The target is a DUF4276 family protein from Bacillota.

Target sequence: MSKNIYHFFVEGEGERAIINTLKTDFQCIQAGKVDVFNVIQNKLNKNILMKLKPGTIVILVFDTDKDETDILDYNLHFLKKQSNVKKVIIIPEVKNLEDELVRSCNIANVKELMKSKSNSEYKSDLAKCKNLKQVLINHHFDINSFWNQNPKGAFTKYKNDSNLIKK

Starting nanobody, numbered sequentially along the chain: QVQLVESGGGSVQAGGSLRLSCAASGVIESLNEMGWFRQAPGKQREFVAAIILGSGSTYYADSVKGRFTITRDNAKNTMYLQMDSLKPEDTAVYYCNASTISFPSWEDRYWGQGTQVTVSS

Co-folded model of the target and the binder:
Amino acid sequence: MSKNIYHFFVEGEGERAIINTLKTDFQCIQAGKVDVFNVIQNKLNKNILMKLKPGTIVILVFDTDKDETDILDYNLHFLKKQSNVKKVIIIPEVKNLEDELVRSCNIANVKELMKSKSNSEYKSDLAKCKNLKQVLINHHFDINSFWNQNPKGAFTKYKNDSNLIKK
Amino acid sequence: QVQLVESGGGSVQAGGSLRLSCAASGVIESLNEMGWFRQAPGKQREFVAAIILGSGSTYYADSVKGRFTITRDNAKNTMYLQMDSLKPEDTAVYYCNASTISFPSWEDRYWGQGTQVTVSS
Repeated sequence: MSKNIYHFFVEGEGERAIINTLKTDFQCIQAGKVDVFNVIQNKLNKNILMKLKPGTIVILVFDTDKDETDILDYNLHFLKKQSNVKKVIIIPEVKNLEDELVRSCNIANVKELMKSKSNSEYKSDLAKCKNLKQVLINHHFDINSFWNQNPKGAFTKYKNDSNLIKK
Repeated sequence: QVQLVESGGGSVQAGGSLRLSCAASGVIESLNEMGWFRQAPGKQREFVAAIILGSGSTYYADSVKGRFTITRDNAKNTMYLQMDSLKPEDTAVYYCNASTISFPSWEDRYWGQGTQVTVSS
């Protein structure tokens, strides 16, 4: 019996921290390797993808608070040509990780989640958090409200496929 | 869903030209990319050319660069493949392809029935 192999490319260290907690501590999403790689701003290349095992399911997590999609379109085309890539699943954040957390937790802004001095400091605090699972539980994190929106504007075509990886 | 109809295949001498057409109909608003793949007898289906429907960006396999040109007529929802300087190695069944942004499986792509291109030496 073969298991699916998942590989996440995520916008930043905040997403990495959240995904690691969701896949390992909550076990509410599919497990896989997590690389920080901004697919909106950077082109994938053969060197990055050569490391993927045959049959890998690639998951792209990206912000939709900008209006340029040309690099993302290139990356999607490039992935469609790779023999070691079985599937591509996209997860557009609506509009970014901060908005996803406000929607999925009982908070008005992200500094409340980490008790940060400002919203700009929350990402560093999130990455350093030793017990992120308990923090999310304390703020009533709801996986069904996380990654559950479809973007609008320039990203209208990029529908959210997160249900394919939620358990 | 989406239907793709190819035309323009046939037989030609080496060095000649053919123009393939692919007309798309149905629920086409979700499509991100259209293109051409080809399959020679006993070989795997291989990529030939693609066009991104929003930006118009084009991509080609190395074996056809400089000889093949992919274009699209948005008014007719038709994609074309101009094939110049044809070689016997280009002999294959050519398939029009369209795909959405995600492709959870191969079956989530749309394919035409194929059109035969035969290039004689």

Every structure and binding outcome described here was predicted by computation rather than measured.

The first candidate combined S102->N and P104->V in the binder's CDR3. S102 had hydrogen-bonded to target D161, while P104 only grazed target K87. Together the changes were predicted to leave the stability of the complex about the same, and neither was kept. N102 retained the hydrogen bond and packed against D161, and V104 packed against K87, but the added contact brought no evident advantage.

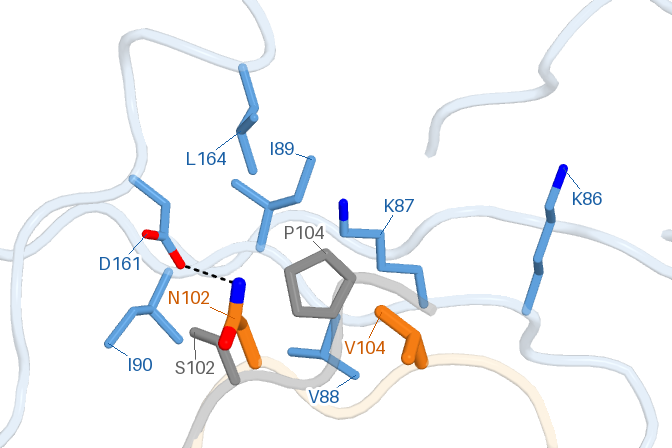
S102->N and P104->V near target K87 and D161, with old side chains in gray, new ones in orange and target residues in blue. In every panel, a dashed line is a polar contact in that particular model; the text counts only contacts that most of the models share.

S102->Q, made alone, put a longer amide in place of the serine bonded to target D161. It was predicted to destabilize the complex. No reliable binding pose emerged, so the cause remained unclear.

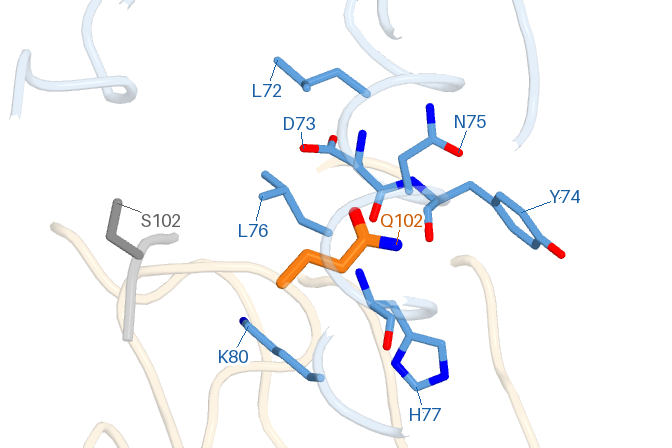
S102->Q overlaid on the earlier pose, with target D73, H77 and K80.

In CDR2, Y59->L replaced a tyrosine that lay against Y74 and H77 on a target helix. The prediction was a less stable complex. The candidate could not be placed with confidence, but leucine may have lacked the broad, flat face that suits two aromatic neighbors.

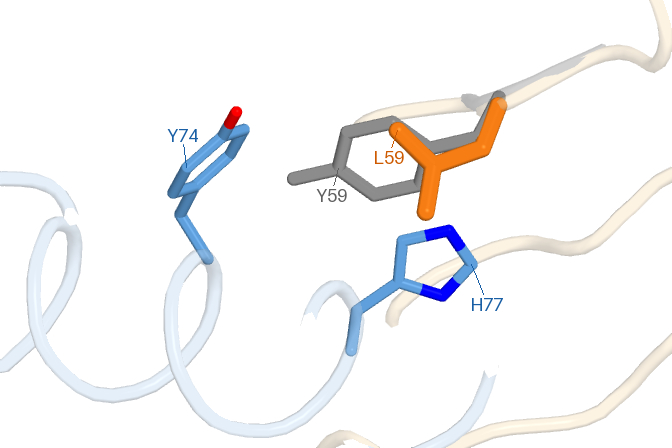
Y59->L overlaid on the earlier pose, with target Y74 and H77.

The next candidate paired S105->Y with R109->G in CDR3. S105 had no lasting contact with the target, whereas R109 hydrogen-bonded to the backbone of target K80. The pair was predicted to destabilize the complex, and its pose was uncertain. Glycine cannot supply arginine's side-chain bond, although the tyrosine could also have been responsible.

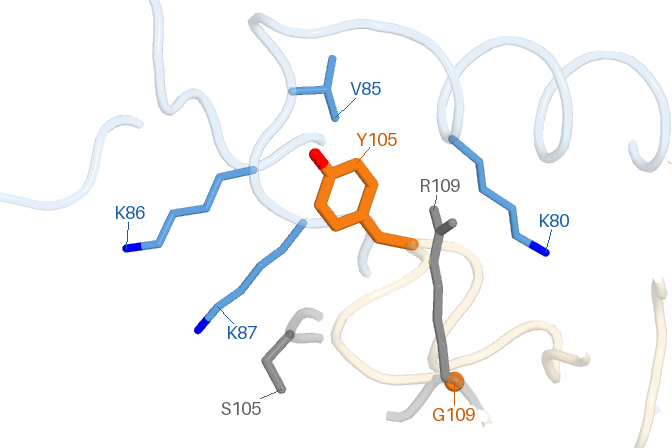
S105->Y and R109->G overlaid on the earlier pose, with target K80, K86 and K87.

Y59->T put a small polar residue at the binder position facing target Y74 and H77. This was predicted to destabilize the complex and gave no dependable pose. With both leucine and threonine falling short, the likely requirement was the reach and surface of an aromatic ring.

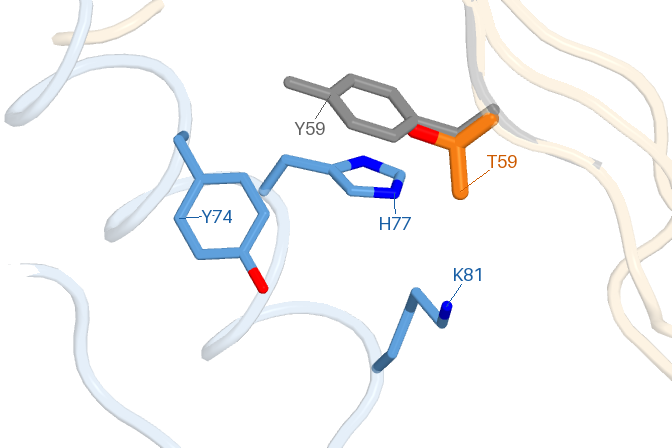
Y59->T overlaid on the earlier pose, with target Y74, H77 and K81.

P104->V was then tested alone, replacing the CDR3 proline that brushed target K87. Predicted to stabilize the complex, it became the running best. V104 packed against target K80, K87 and V88. Backbone hydrogen bonds appeared between binder S102 and target V88 and between binder S105 and target K86, while binder F103 lost its contact with K80. Proline restricts the backbone and valine favors an extended one, so the change probably let CDR3 pair with the edge of the target's strand. By comparison, S102->N seemed to have cancelled this benefit in the first candidate.

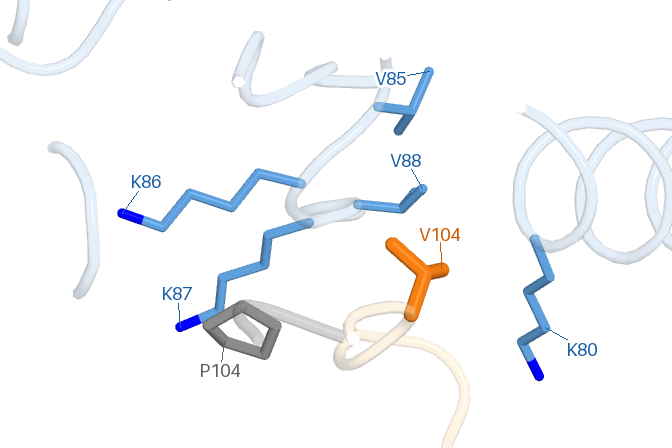
P104->V with target K80, K86, K87 and V88, the old binder overlaid on the new pose.

S105->R altered the binder residue whose backbone now bonded to target K86. The complex was predicted to be destabilized, and no trustworthy pose was found. Arginine has the same backbone bonding groups as serine, so the earlier contact did not explain the result.

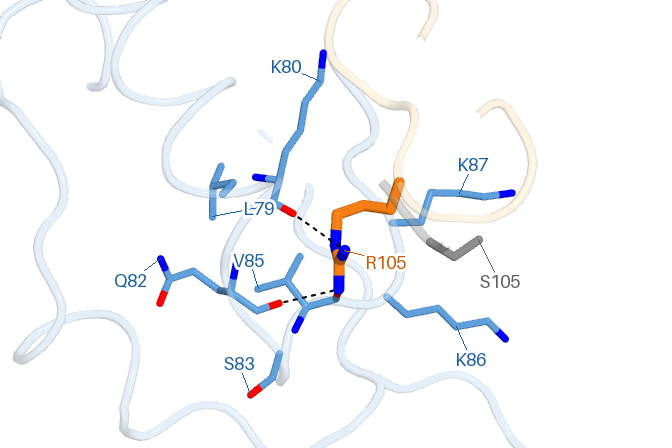
S105->R with target V85, K86 and K87.

S102->D and F103->R came together in CDR3. S102 had bonded to the backbone of target V88 and to D161, and F103 had rested against target K87. A large destabilization was predicted, with no reliable pose. Each change plausibly brought like charges together, aspartate near D161 and arginine near K87, but their effects could not be separated.

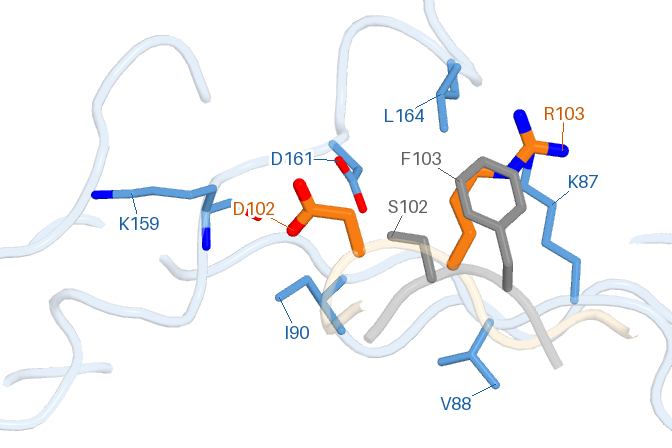
S102->D and F103->R overlaid on the earlier pose, with target K87, V88 and D161.

In CDR1, N32->F exchanged an asparagine that hydrogen-bonded to target K80 for an aromatic ring. The change was predicted to stabilize the complex and was carried forward. F32 packed against D73, L76 and K80 on the target helix. Binder I101 gained a backbone hydrogen bond to K80 and binder S102 packed on target K87, though binder E33 lost its salt bridge to K80. Covering the nonpolar L76 probably outweighed the polar contacts given up.

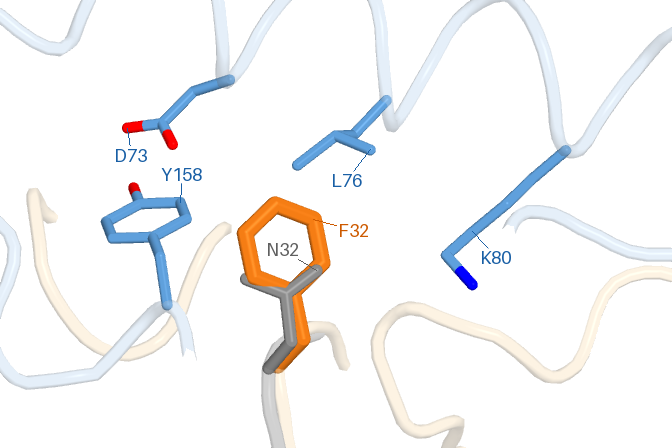
N32->F with target D73, L76, K80 and Y158.

The following candidate joined S57->N in CDR2 with S102->Q in CDR3. S57 had scarcely reached target D70, while S102 packed on target K87 and paired with the V88 backbone. The combination was predicted to stabilize the complex, and both changes entered the running best. N57 hydrogen-bonded to target D70 and D73. Q102 kept the backbone pairing and both bonded to and packed on target D161, while binder F32 lost contact with K80. Amides can donate hydrogen bonds to carboxylates, which may explain the gain. Since S102->Q alone had been unfavorable in the starting design, it either depended on its new surroundings or was carried by N57.

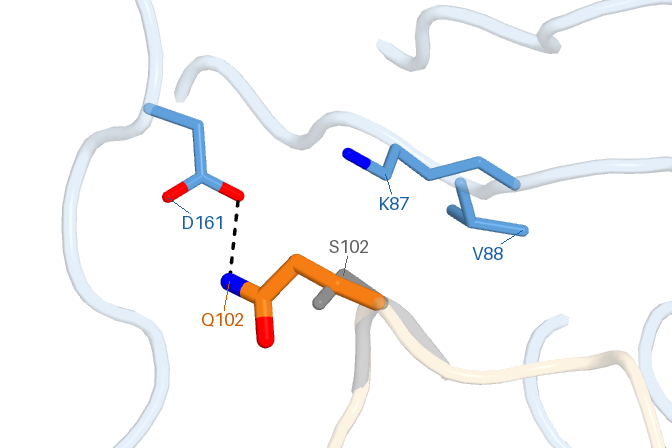
S102->Q with target K87, V88 and D161.

S99->W placed a bulky ring at a CDR3 position that had made only glancing contact with target K80. It was predicted to destabilize the complex severely. W99 did pack on K80, but binder Q102 lost its backbone bond to target V88, and binder V104 came away from target K80 and V85. The tryptophan apparently gained its contact by displacing the rest of the loop.

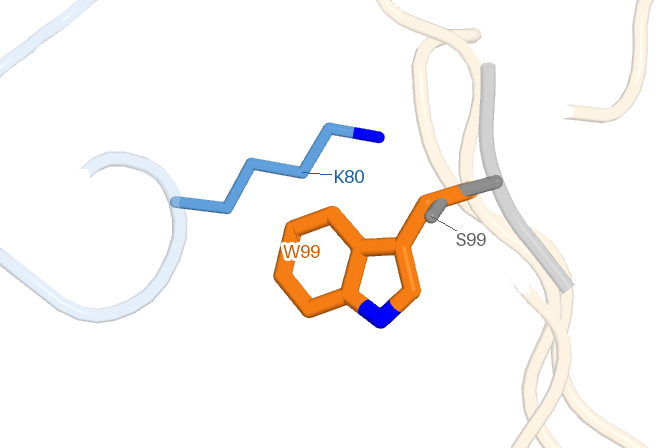
S99->W with target K80.

Q102->V removed the binder glutamine that paired with the target V88 backbone and hydrogen-bonded to D161. The predicted result was a much less stable complex. V102 still packed on D161, but the hydrogen bonds were gone. Valine has no side-chain donor to offer a carboxylate, and the lost backbone pairing suggested that the loop had also shifted.

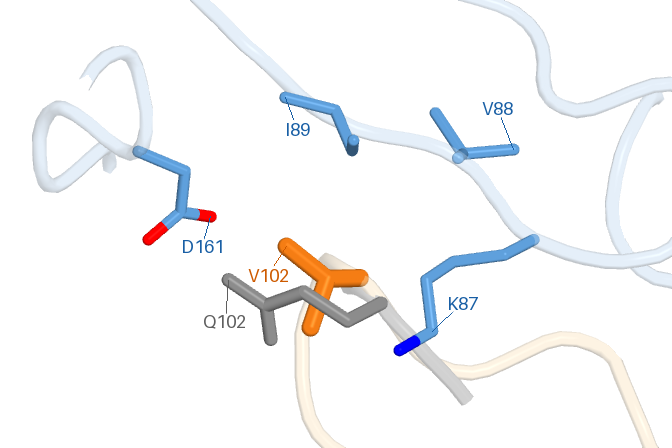
Q102->V with target K87, V88 and D161.

N57->H and V104->E were tried together. Binder N57 had bridged target D70 and D73, and binder V104 had packed on target K80, V85 and K86. The pair was predicted to destabilize the complex greatly. H57 engaged D70 but not D73, and E104 formed a salt bridge with target K87. Binder F47, F103 and S105 gained contacts, but F32 left target Y158 and Q102 lost its backbone bond to target V88. The new charge pair seemingly could not repay these losses, though neither change could be blamed alone.

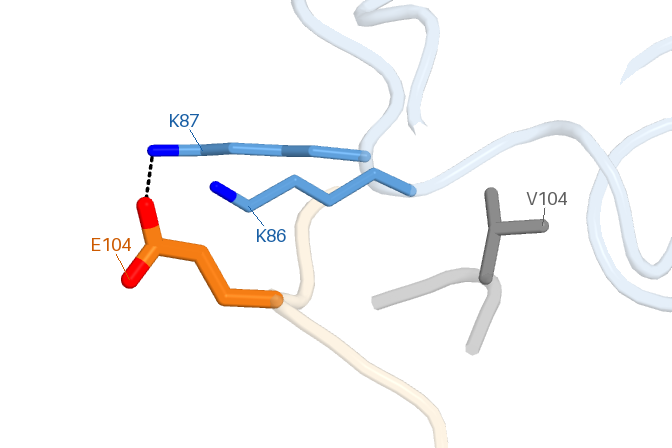
V104->E with target K86 and K87, the old binder overlaid on the new pose.

Another candidate combined E29->D in CDR1 with S105->R in CDR3. Both old residues lay at the fringe, E29 just touching target K157 and S105 just touching target K86. These changes were predicted to stabilize the complex and were retained. D29 remained marginal and R105 packed on K86, while binder I101 lost contact with target Y158 and binder Q102 with target D161. The contacts did not readily explain the gain, and because S105->R alone had been unfavorable earlier, arginine could not be given the credit.

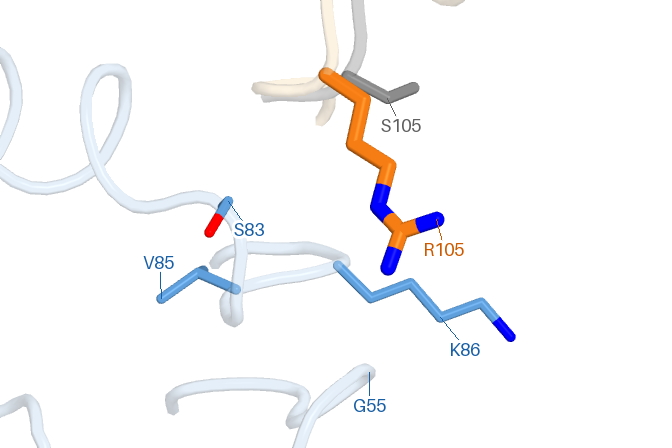
S105->R with target G55, V85 and K86.

E33->L replaced a CDR1 glutamate that hydrogen-bonded to target H77 and packed against H77 and K80. A sharp destabilization of the complex was predicted, and the pose became uncertain. Leucine offered neither a hydrogen-bond acceptor for the histidine nor a negative charge beside the lysine, which was the likely problem.

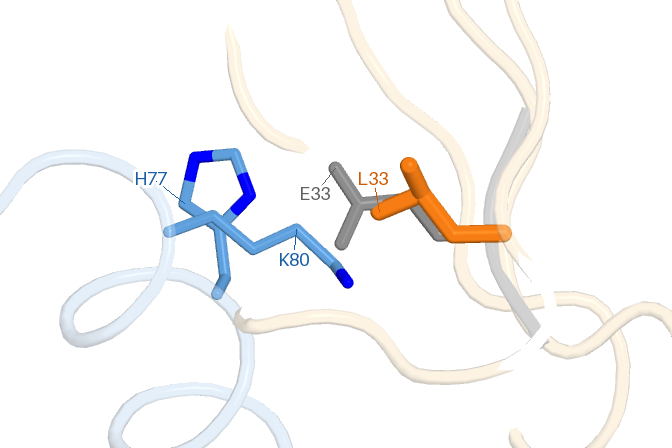
E33->L overlaid on the earlier pose, with target H77 and K80.

E33->Q gave that same partner of target H77 a neutral amide, and came with T100->F at a CDR3 residue whose backbone bonded to target K80. This candidate was predicted to destabilize the complex strongly and had no convincing pose. Glutamine can still hydrogen-bond, so the missing charge may have mattered, but crowding by the phenylalanine was equally possible.

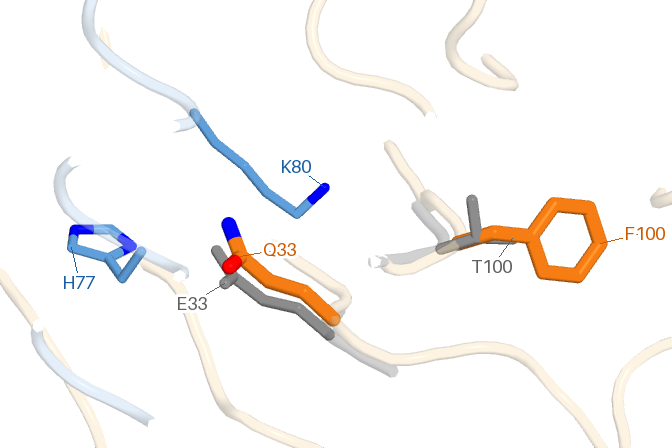
E33->Q and T100->F with target H77 and K80.

F103->Q swapped the CDR3 ring that rested on target K87 for a flexible polar side chain. It was predicted to stabilize the complex and joined the running best. The backbone of Q103 hydrogen-bonded to target K80, binder Q102 regained its bond to target D161, and binder V104 added packing on target K86 and K87. The benefit probably came from a better-seated loop, since the new contacts did not involve the Q103 side chain.

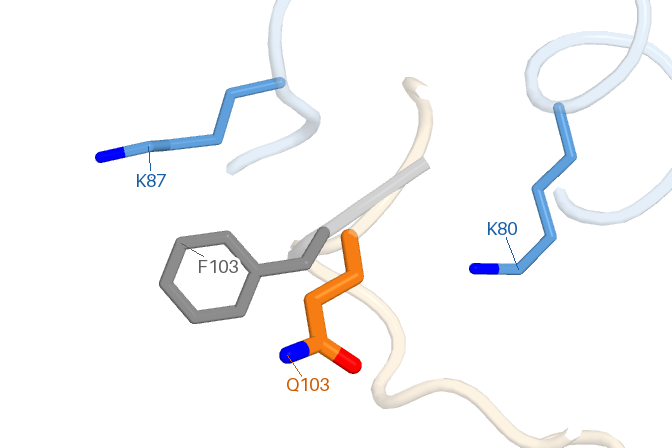
F103->Q with target K80 and K87.

N57->S and Q102->Y altered two binder amides. N57 had bonded to target D70 and D73, while Q102 packed on target K87 and bonded to V88 and D161. The complex was predicted to be destabilized, so the running best stood. S57 only skimmed D73. Y102 kept the V88 backbone pairing, hydrogen-bonded to K87 and packed on target K87, I89 and L164, and binder I101 gained contact with V88. The broader packing apparently did not make up for the lost bonds to the target's aspartates, although the two changes were not separated.

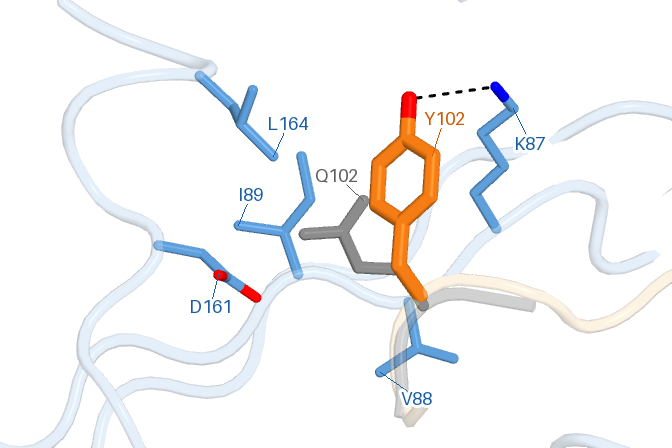
Q102->Y with target K87, I89, D161 and L164.

The best design overall carried E29->D, N32->F, S57->N, S102->Q, F103->Q, P104->V and S105->R. It was predicted to form a far more stable complex than the starting nanobody, with a confidently modelled interface.

Final sequence: QVQLVESGGGSVQAGGSLRLSCAASGVIDSLFEMGWFRQAPGKQREFVAAIILGSGNTYYADSVKGRFTITRDNAKNTMYLQMDSLKPEDTAVYYCNASTIQQVRWEDRYWGQGTQVTVSS

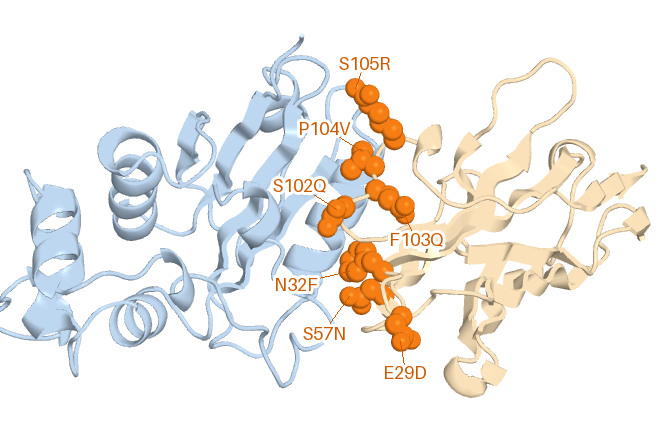
The final complex, with the target in pale blue, the binder in pale orange and the changed side chains as orange spheres.

The predictions favored a binder that held both the target helix from D70 to K81 and the neighboring strand. Along the helix, they favored an aromatic residue at binder position 59 against target Y74 and H77, a glutamate at 33 beside H77 and K80, and hydrophobic side chains at 32 and 101 over L76 and Y158. Asparagine at binder position 57 suited target D70 and D73, though it was never tested alone. Target K80 served as a hub, bonding with binder S99 and R109 and the backbones of T100 and Q103.

Along the strand, the predictions favored a CDR3 able to pair its backbone with target V88, with valine rather than proline at 104, glutamine rather than phenylalanine at 103, and a neutral hydrogen-bond donor at 102 within reach of target D161. Glutamine at 102 and arginine at 105 appeared in improved candidates only alongside other changes. The predictions disfavored bulk at binder position 99, smaller nonaromatic residues at 59, loss of the carboxylate at 33, and added packing or salt bridges that came at the expense of the strand pairing.